Side-chain changes in a miniprotein binder for a fungal DUF6593 protein

The site on this DUF6593 domain-containing protein from Peniophora sp. CBMAI 1063 posed a problem of mixed chemistry. Exposed nonpolar side chains lay among charged and polar groups, so a binder had to cover the former without stranding the latter. All structures and binding outcomes described here came from computation, and none was measured.

Target sequence: MRFRLERRAVFQIDYIDIHSGHSEYTVTTRPATRSTTLEIVKHAGRRSEEIASVCFRELFPDTIELRDIKLATTVLSSSHTEGQYSEVVGERTKIKAKEYAHKEGKNTWTIHTPAAAVYTWTADGRELILRSEDDVEIAYIRPPRHEDDPGTGFATVFHIDDNVLEDIDQIVVSGVYLKYKVDHTGSAPSVENKYMPPAAISPSGWLQ

Starting binder, 68 residues: SIETVTTAEFLFFAYEYRYENMDKLGLTKKEIKKIVKDEKKSLEKANKKGEQLPFNVGGITFIVPPEQ

The predicted pose of the binder on its target:
Amino acid sequence: MRFRLERRAVFQIDYIDIHSGHSEYTVTTRPATRSTTLEIVKHAGRRSEEIASVCFRELFPDTIELRDIKLATTVLSSSHTEGQYSEVVGERTKIKAKEYAHKEGKNTWTIHTPAAAVYTWTADGRELILRSEDDVEIAYIRPPRHEDDPGTGFATVFHIDDNVLEDIDQIVVSGVYLKYKVDHTGSAPSVENKYMPPAAISPSGWLQ
Amino acid sequence: SIETVTTAEFLFFAYEYRYENMDKLGLTKKEIKKIVKDEKKSLEKANKKGEQLPFNVGGITFIVPPEQ
Repeated sequence: MRFRLERRAVFQIDYIDIHSGHSEYTVTTRPATRSTTLEIVKHAGRRSEEIASVCFRELFPDTIELRDIKLATTVLSSSHTEGQYSEVVGERTKIKAKEYAHKEGKNTWTIHTPAAAVYTWTADGRELILRSEDDVEIAYIRPPRHEDDPGTGFATVFHIDDNVLEDIDQIVVSGVYLKYKVDHTGSAPSVENKYMPPAAISPSGWLQ
Repeated sequence: SIETVTTAEFLFFAYEYRYENMDKLGLTKKEIKKIVKDEKKSLEKANKKGEQLPFNVGGITFIVPPEQ
């Protein structure tokens, strides 16, 4: 499966399957002064369902709310998912994002899939690469380039190997979370000025 | 196209659009942060005066009214 990311509206990005031309996911962003929420919607034919919600907060740990019982059940049955946010509210489960994508190093995170596989995301500049336990590349997210694949043009590409499509929802949700985290936290080399995301400046802390 | 947005919404889109398209725009991450920082400063000044500002990013004209 290979997606091109296409902006449909100011705060909506479609994940377009390059072969079918259909949107498989839509990510809606809701920026606010002290937080930003990403709503992840999956499309299945004529039905659309929110499967996850990611919240980035200025002064608190990031959270992920899982609305797909399959994702929530798999994540909760892992020893890494027993957190203070684990509660059942209908078909919704809220956990710390670090319990969903466990940081293993400076630019590496692990996820645990419904199939009990362990995959590792690695950030390399603006690229994110997902590898299996056998160090096989199984997915990537890469920025637009002059010489992108013919089917994608100058768009961000999210590629997922056909062999892991059983885990596609979790790969997409973790990829959406980590792409935003990497893009906004500035894991690049140090700069003279401290990184300050747009939502980090509060009205109570007016600048000169 | 004209969009009325909050300060937080404009600053988020302005960063995201430029970062996503940085190669096409010929910008570095450092330059994008500086541009957005300057836009933020302009919005803070306008908000103190009760004025709204327009911006053009990505072919969209954004209107950012003062916050209440």

Initially, the binder's first helix lay across target Val10, Phe11 and Pro31 and reached target Tyr180, Asp183, His184 and Arg126. Each variant was made from the baseline, the best design at that point, and compared with it. All changes were to the binder.

The first variant was Glu16Asp + Lys48Gly + Phe62Gln. Glu16, in the first helix, grazed target Arg7 and His184; Lys48, in the second, had no stable contact; and Phe62, in the third strand, rested on target Val10. The variant scored far below the baseline, and no reliable pose emerged. Lost nonpolar packing or a helix loosened by glycine could have been responsible.

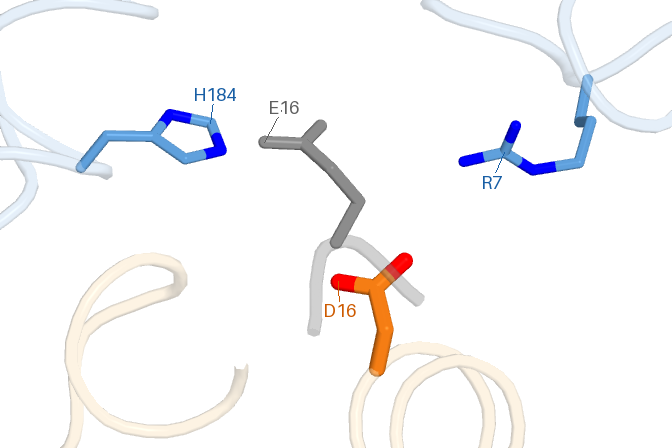
Glu16Asp beside target Arg7 and His184, with the old side chain in gray, the new one in orange and target residues in blue. Dashes in these pictures mark polar contacts in a single prediction; a bond that most other predictions lack is treated as absent in the text.

Phe12Asn + Asn56Asp altered the first helix and second strand. Phe12 lay against target Phe11, Thr29, Pro31, Tyr180 and His184, while Asn56 had no regular partner. The modelled interaction got stronger, and this became the baseline. In a shifted pose, Asn12 touched target Pro31 and hydrogen-bonded to Tyr180, Asp56 met target Gln208, and binder Ala8 gained contact with Pro31. A small amide may have suited this partly polar spot, although neither change was tested alone.

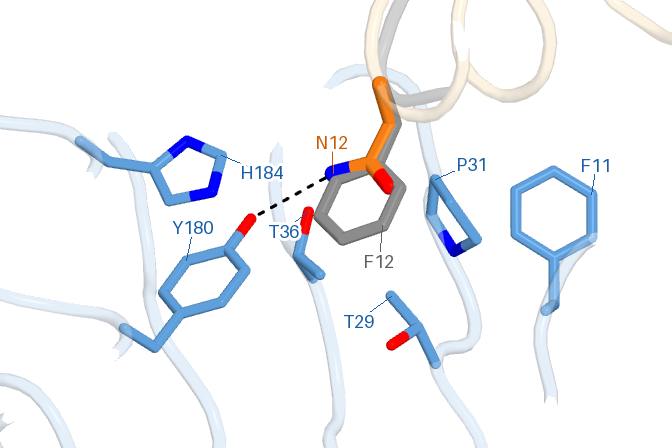
Phe12Asn among target Phe11, Thr29, Pro31, Tyr180 and His184.

Tyr19Ile replaced a first-helix ring that lay against target Arg126 and Asp183, at a position whose backbone hydrogen-bonded to Arg126. The variant was predicted to bind far worse and could not be placed confidently. Isoleucine, branched near the backbone, probably could not reproduce the reach and flat face of tyrosine.

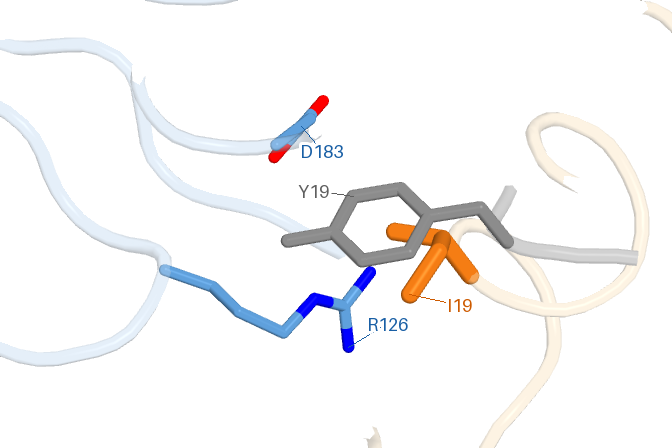
Tyr19Ile near target Arg126 and Asp183.

Glu16Thr + Asp23Arg removed acids from the first helix. Glu16 now hydrogen-bonded to target His184, and Asp23 lightly touched target Arg126 and Pro144. The modelled interaction got much weaker, leaving no dependable pose. Threonine may have been too short, or the added arginine repelled by target Arg126.

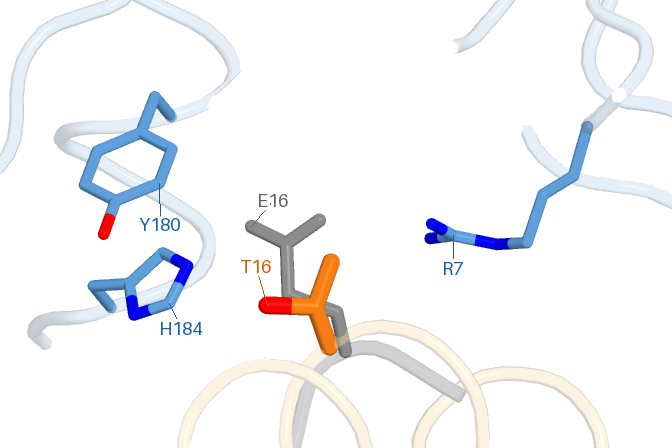
Glu16Thr near target Arg7, Tyr180 and His184.

Glu9Met changed a first-helix residue lying against target Phe11 and Pro31. It scored above the baseline and was carried forward. Met9 packed against Phe11, and the pose moved, bringing binder Pro54 onto target Trp206. A flexible, uncharged side chain plausibly fitted this nonpolar patch better than a carboxylate, which is costly to shield from water.

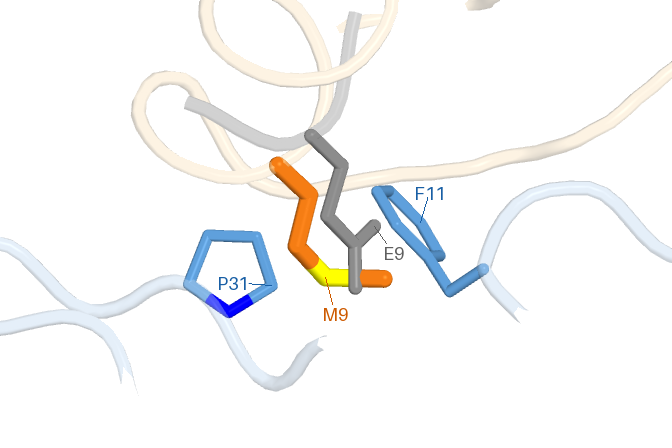
Glu9Met beside target Phe11 and Pro31.

Ala8Gln + Tyr15Gln + Asp23Trp spanned the first helix. Ala8 sat against target Pro31 and Ala32, Tyr15 lay on target Asp183 and His184 and hydrogen-bonded to the Asp183 backbone, and Asp23 formed a salt bridge with target Arg126. The variant was predicted to bind much worse, and its placement was uncertain. Crowding at position 8, the missing tyrosine or the lost charge pair could each have contributed.

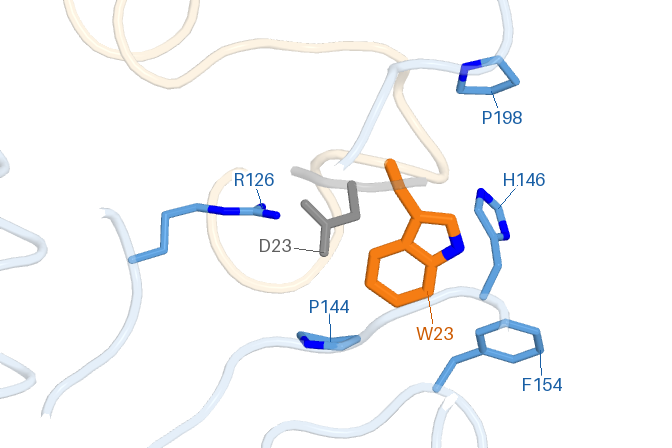
Asp23Trp near target Arg126, Pro144, His146, Phe154 and Pro198.

Phe62Tyr added a hydroxyl to the ring resting on target Val10. The variant fell far below the baseline in score and yielded no credible pose. Together with the earlier glutamine, this suggested that the position disfavored polar groups, whether at the interface or within the binder's own fold.

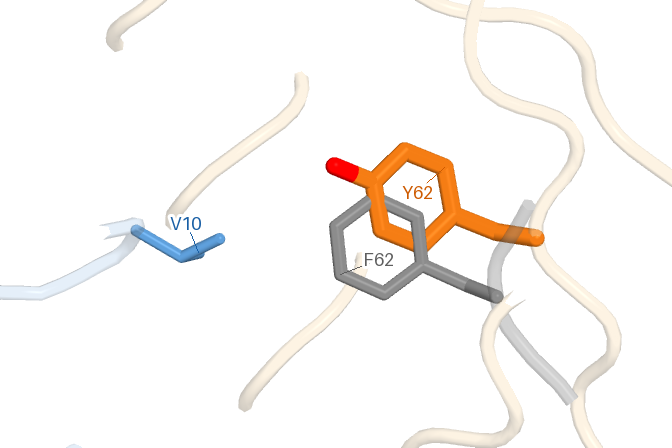
Phe62Tyr beside target Val10.

Asn12Val + Asp23Lys replaced the residue touching target Pro31 and bonding to Tyr180, along with the acid paired with target Arg126. The modelled interaction became far weaker, with no well-defined arrangement. Valine could not supply the side-chain hydrogen bond, and lysine presumably set like charges together.

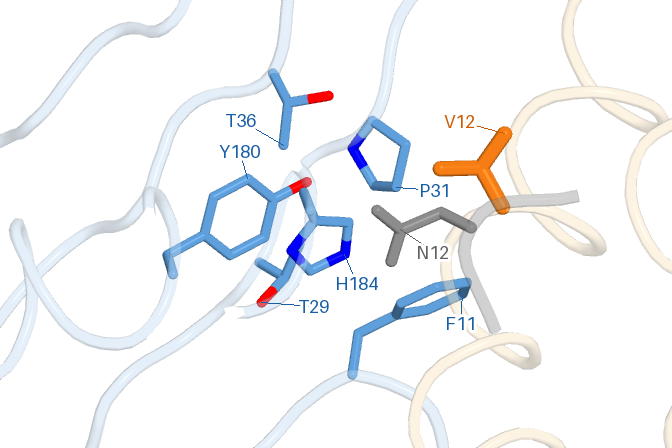
Asn12Val among target Phe11, Thr29, Pro31 and Tyr180.

Tyr19Asp + Glu31Arg + Lys33Glu involved both helices. Tyr19 lay on target Asp183 and kept its backbone bond to Arg126. In the second helix, Glu31 hydrogen-bonded to target Asn193 and touched Met196, while Lys33 bonded to the backbone of target Gly186. Binding was predicted to be far worse, and no trustworthy pose resulted. An acid beside target Asp183 was one likely cost, though either charge reversal might also have mattered.

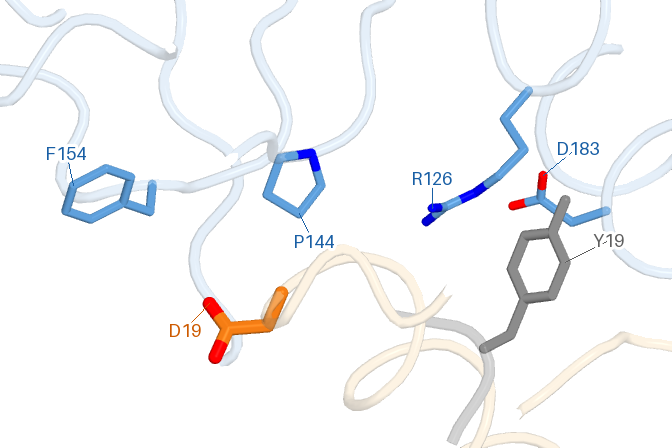
Tyr19Asp near target Arg126, Pro144, Phe154 and Asp183.

Asn12Phe + Glu51Ile restored the original ring in place of the asparagine contacting target Pro31 and Tyr180, and changed a loop residue with no lasting target contact. The variant scored far below the baseline and had no convincing placement. This agreed with a preference for asparagine, but the starting design had accommodated phenylalanine, so the loop change may have shared the responsibility.

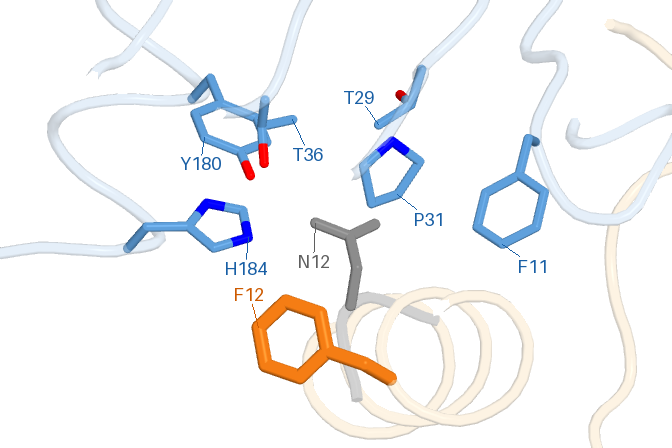
Asn12Phe among target Phe11, Thr29, Pro31, Tyr180 and His184.

Lys37Tyr + Ser42Ala + Pro54Thr came next. In the second helix, Lys37 had no stable partner and Ser42 brushed target Trp206; Pro54, in the second strand, packed against target Trp206 and Leu207. The variant was predicted to bind better and became the baseline. After a shift in pose, Ala42 met target Ile201, Thr54 only grazed target Ser204, and Tyr37 remained unengaged. Binder Lys33 gained a bond to the target Thr185 backbone, and binder Lys34 reached target Pro189. The second helix may have settled more favorably, but no single change could be credited.

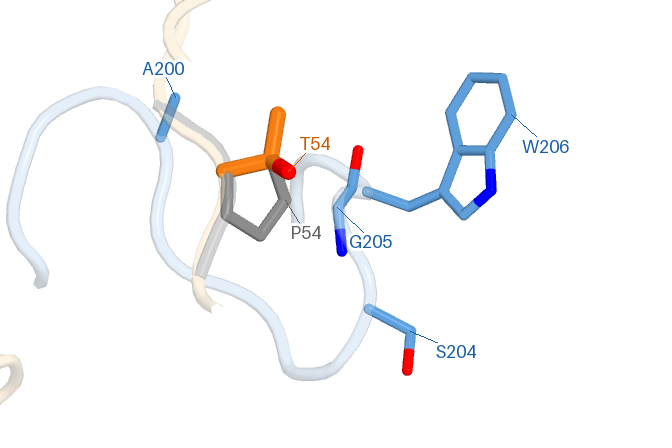
Pro54Thr near target Ala200, Ser204, Gly205 and Trp206.

Phe13His + Glu16Asp returned to the first helix. Phe13 lay against target Arg7, Val10 and Phe11, while Glu16 now formed a salt bridge with Arg7 and touched target His184. The modelled interaction got weaker. In the altered pose, His13 kept its neighbors and bonded to the Val10 backbone, Asp16 bonded to His184 but lost the salt bridge, and binder Ala42 left target Ile201. The new hydrogen bonds apparently did not compensate for a shorter acid and a more polar ring.

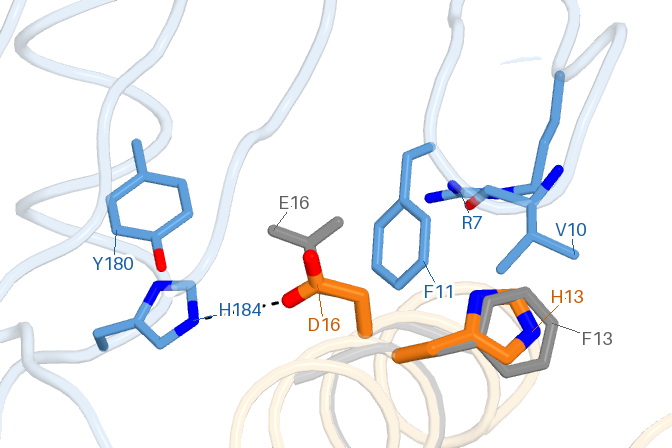
Phe13His + Glu16Asp near target Arg7, Val10, Phe11 and His184.

Glu39Gln neutralized a second-helix residue in marginal contact with target Ile201. It scored about level with the baseline, which was retained. Gln39 had no persistent contact, binder Tyr19 regained packing on target Arg126, and binder Ala42 lost Ile201. The charge therefore seemed dispensable.

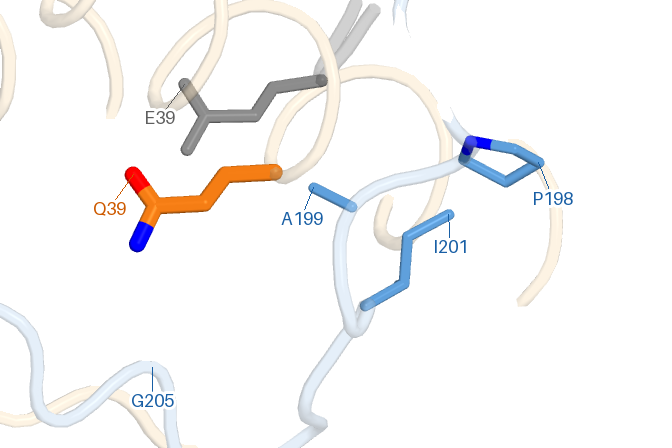
Glu39Gln near target Pro198, Ala199, Ile201 and Gly205.

Asn12Trp + Phe13Ile replaced adjacent residues, the first contacting target Pro31 and Tyr180, the second target Arg7, Val10 and Phe11. The variant was predicted to bind far worse. Trp12 still bonded to Tyr180 and spread over target Val10, Phe11, Thr29 and Pro31, while Ile13 traded Arg7 for target Trp206. The binder shifted, making other new contacts, but its Glu3, Ala8 and Ala42 lost target Val10, Pro31 and Ile201, respectively. Bulk may have displaced the helix; keeping the hydrogen bond was evidently not enough.

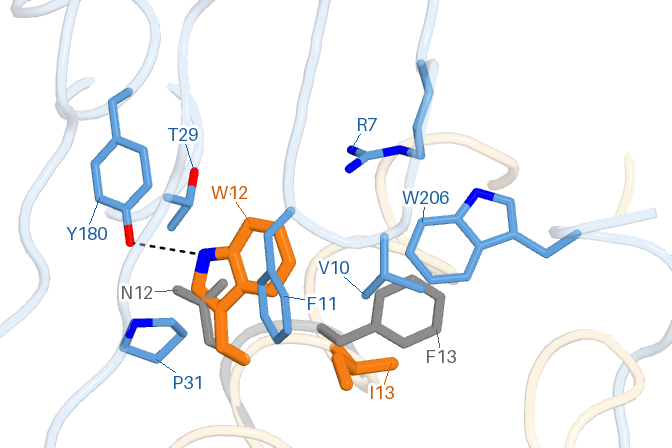
Asn12Trp + Phe13Ile among target Arg7, Val10, Phe11, Pro31, Tyr180 and Trp206.

Arg18Gln + Ile35Met + Thr54Leu changed two helical residues without stable target contacts and the strand residue grazing target Ser204. The variant scored below the baseline. Gln18 stayed unengaged, Met35 and Leu54 only brushed target Ile201 and Gly205, respectively, and binder Ala42 lost Ile201. These contacts did not explain the decline.

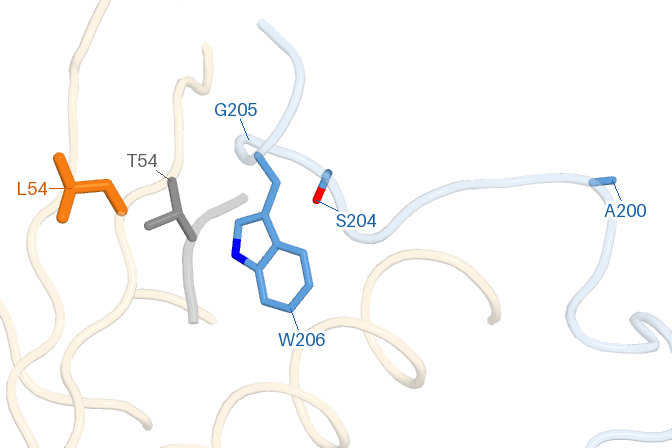
Thr54Leu near target Ala200, Ser204, Gly205 and Trp206.

Glu39Leu put a nonpolar side chain where glutamate skimmed target Ile201. The modelled interaction got much weaker, and no pose was assigned with confidence. Since glutamine had been tolerated, polarity or shape probably mattered more than charge.

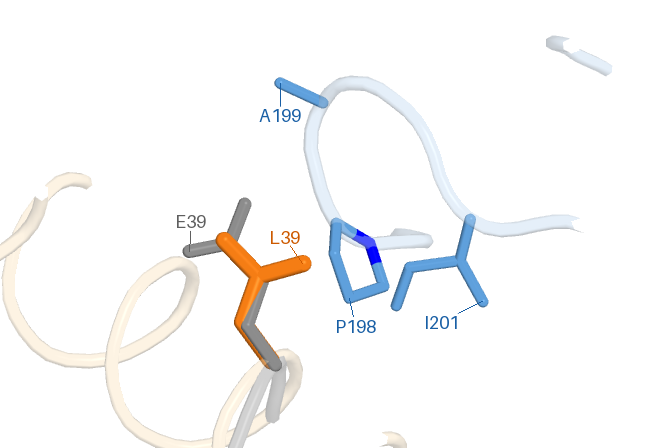
Glu39Leu near target Pro198, Ala199 and Ile201.

The best design overall carried Glu9Met + Phe12Asn + Lys37Tyr + Ser42Ala + Pro54Thr + Asn56Asp. It was predicted to bind far better than the starting binder, with a confidently modelled interface.

Final binder: SIETVTTAMFLNFAYEYRYENMDKLGLTKKEIKKIVYDEKKALEKANKKGEQLTFDVGGITFIVPPEQ

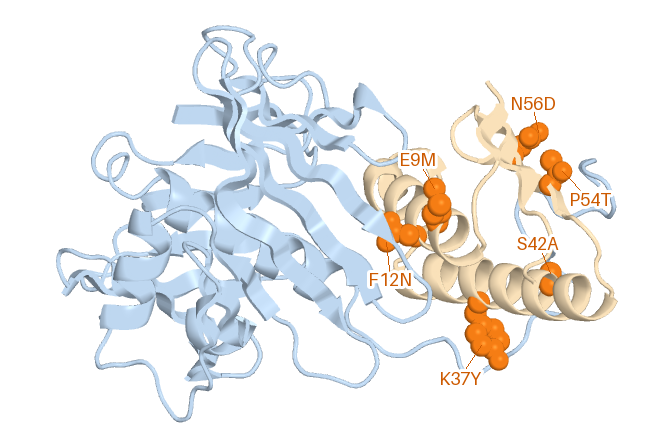
The final complex, with the target in pale blue, the binder in pale orange and side chains differing from the start as orange spheres.

The predictions favored an interface carried mainly by the binder's first helix, with nonpolar Met9, Phe13 and the third strand's Phe62 covering the patch of target Val10, Phe11 and Pro31. They favored small residues at 8 and 12, the latter able to hydrogen-bond to target Tyr180, tyrosines at 15 and 19 against target Asp183, a long acid at 16 for target Arg7, and an acid at 23 for target Arg126. In the second helix, Lys29 and Lys33 bonded to the target backbone between Val182 and Gly186, and Ala42 joined binder Phe55 against target Ile201. Single changes supported methionine at 9 and argued against isoleucine at 19, tyrosine at 62 and leucine at 39. Less certainly, because they came from combined changes, the predictions also disfavored bulk at 12, a shorter side chain at 16 and positive charge at 23.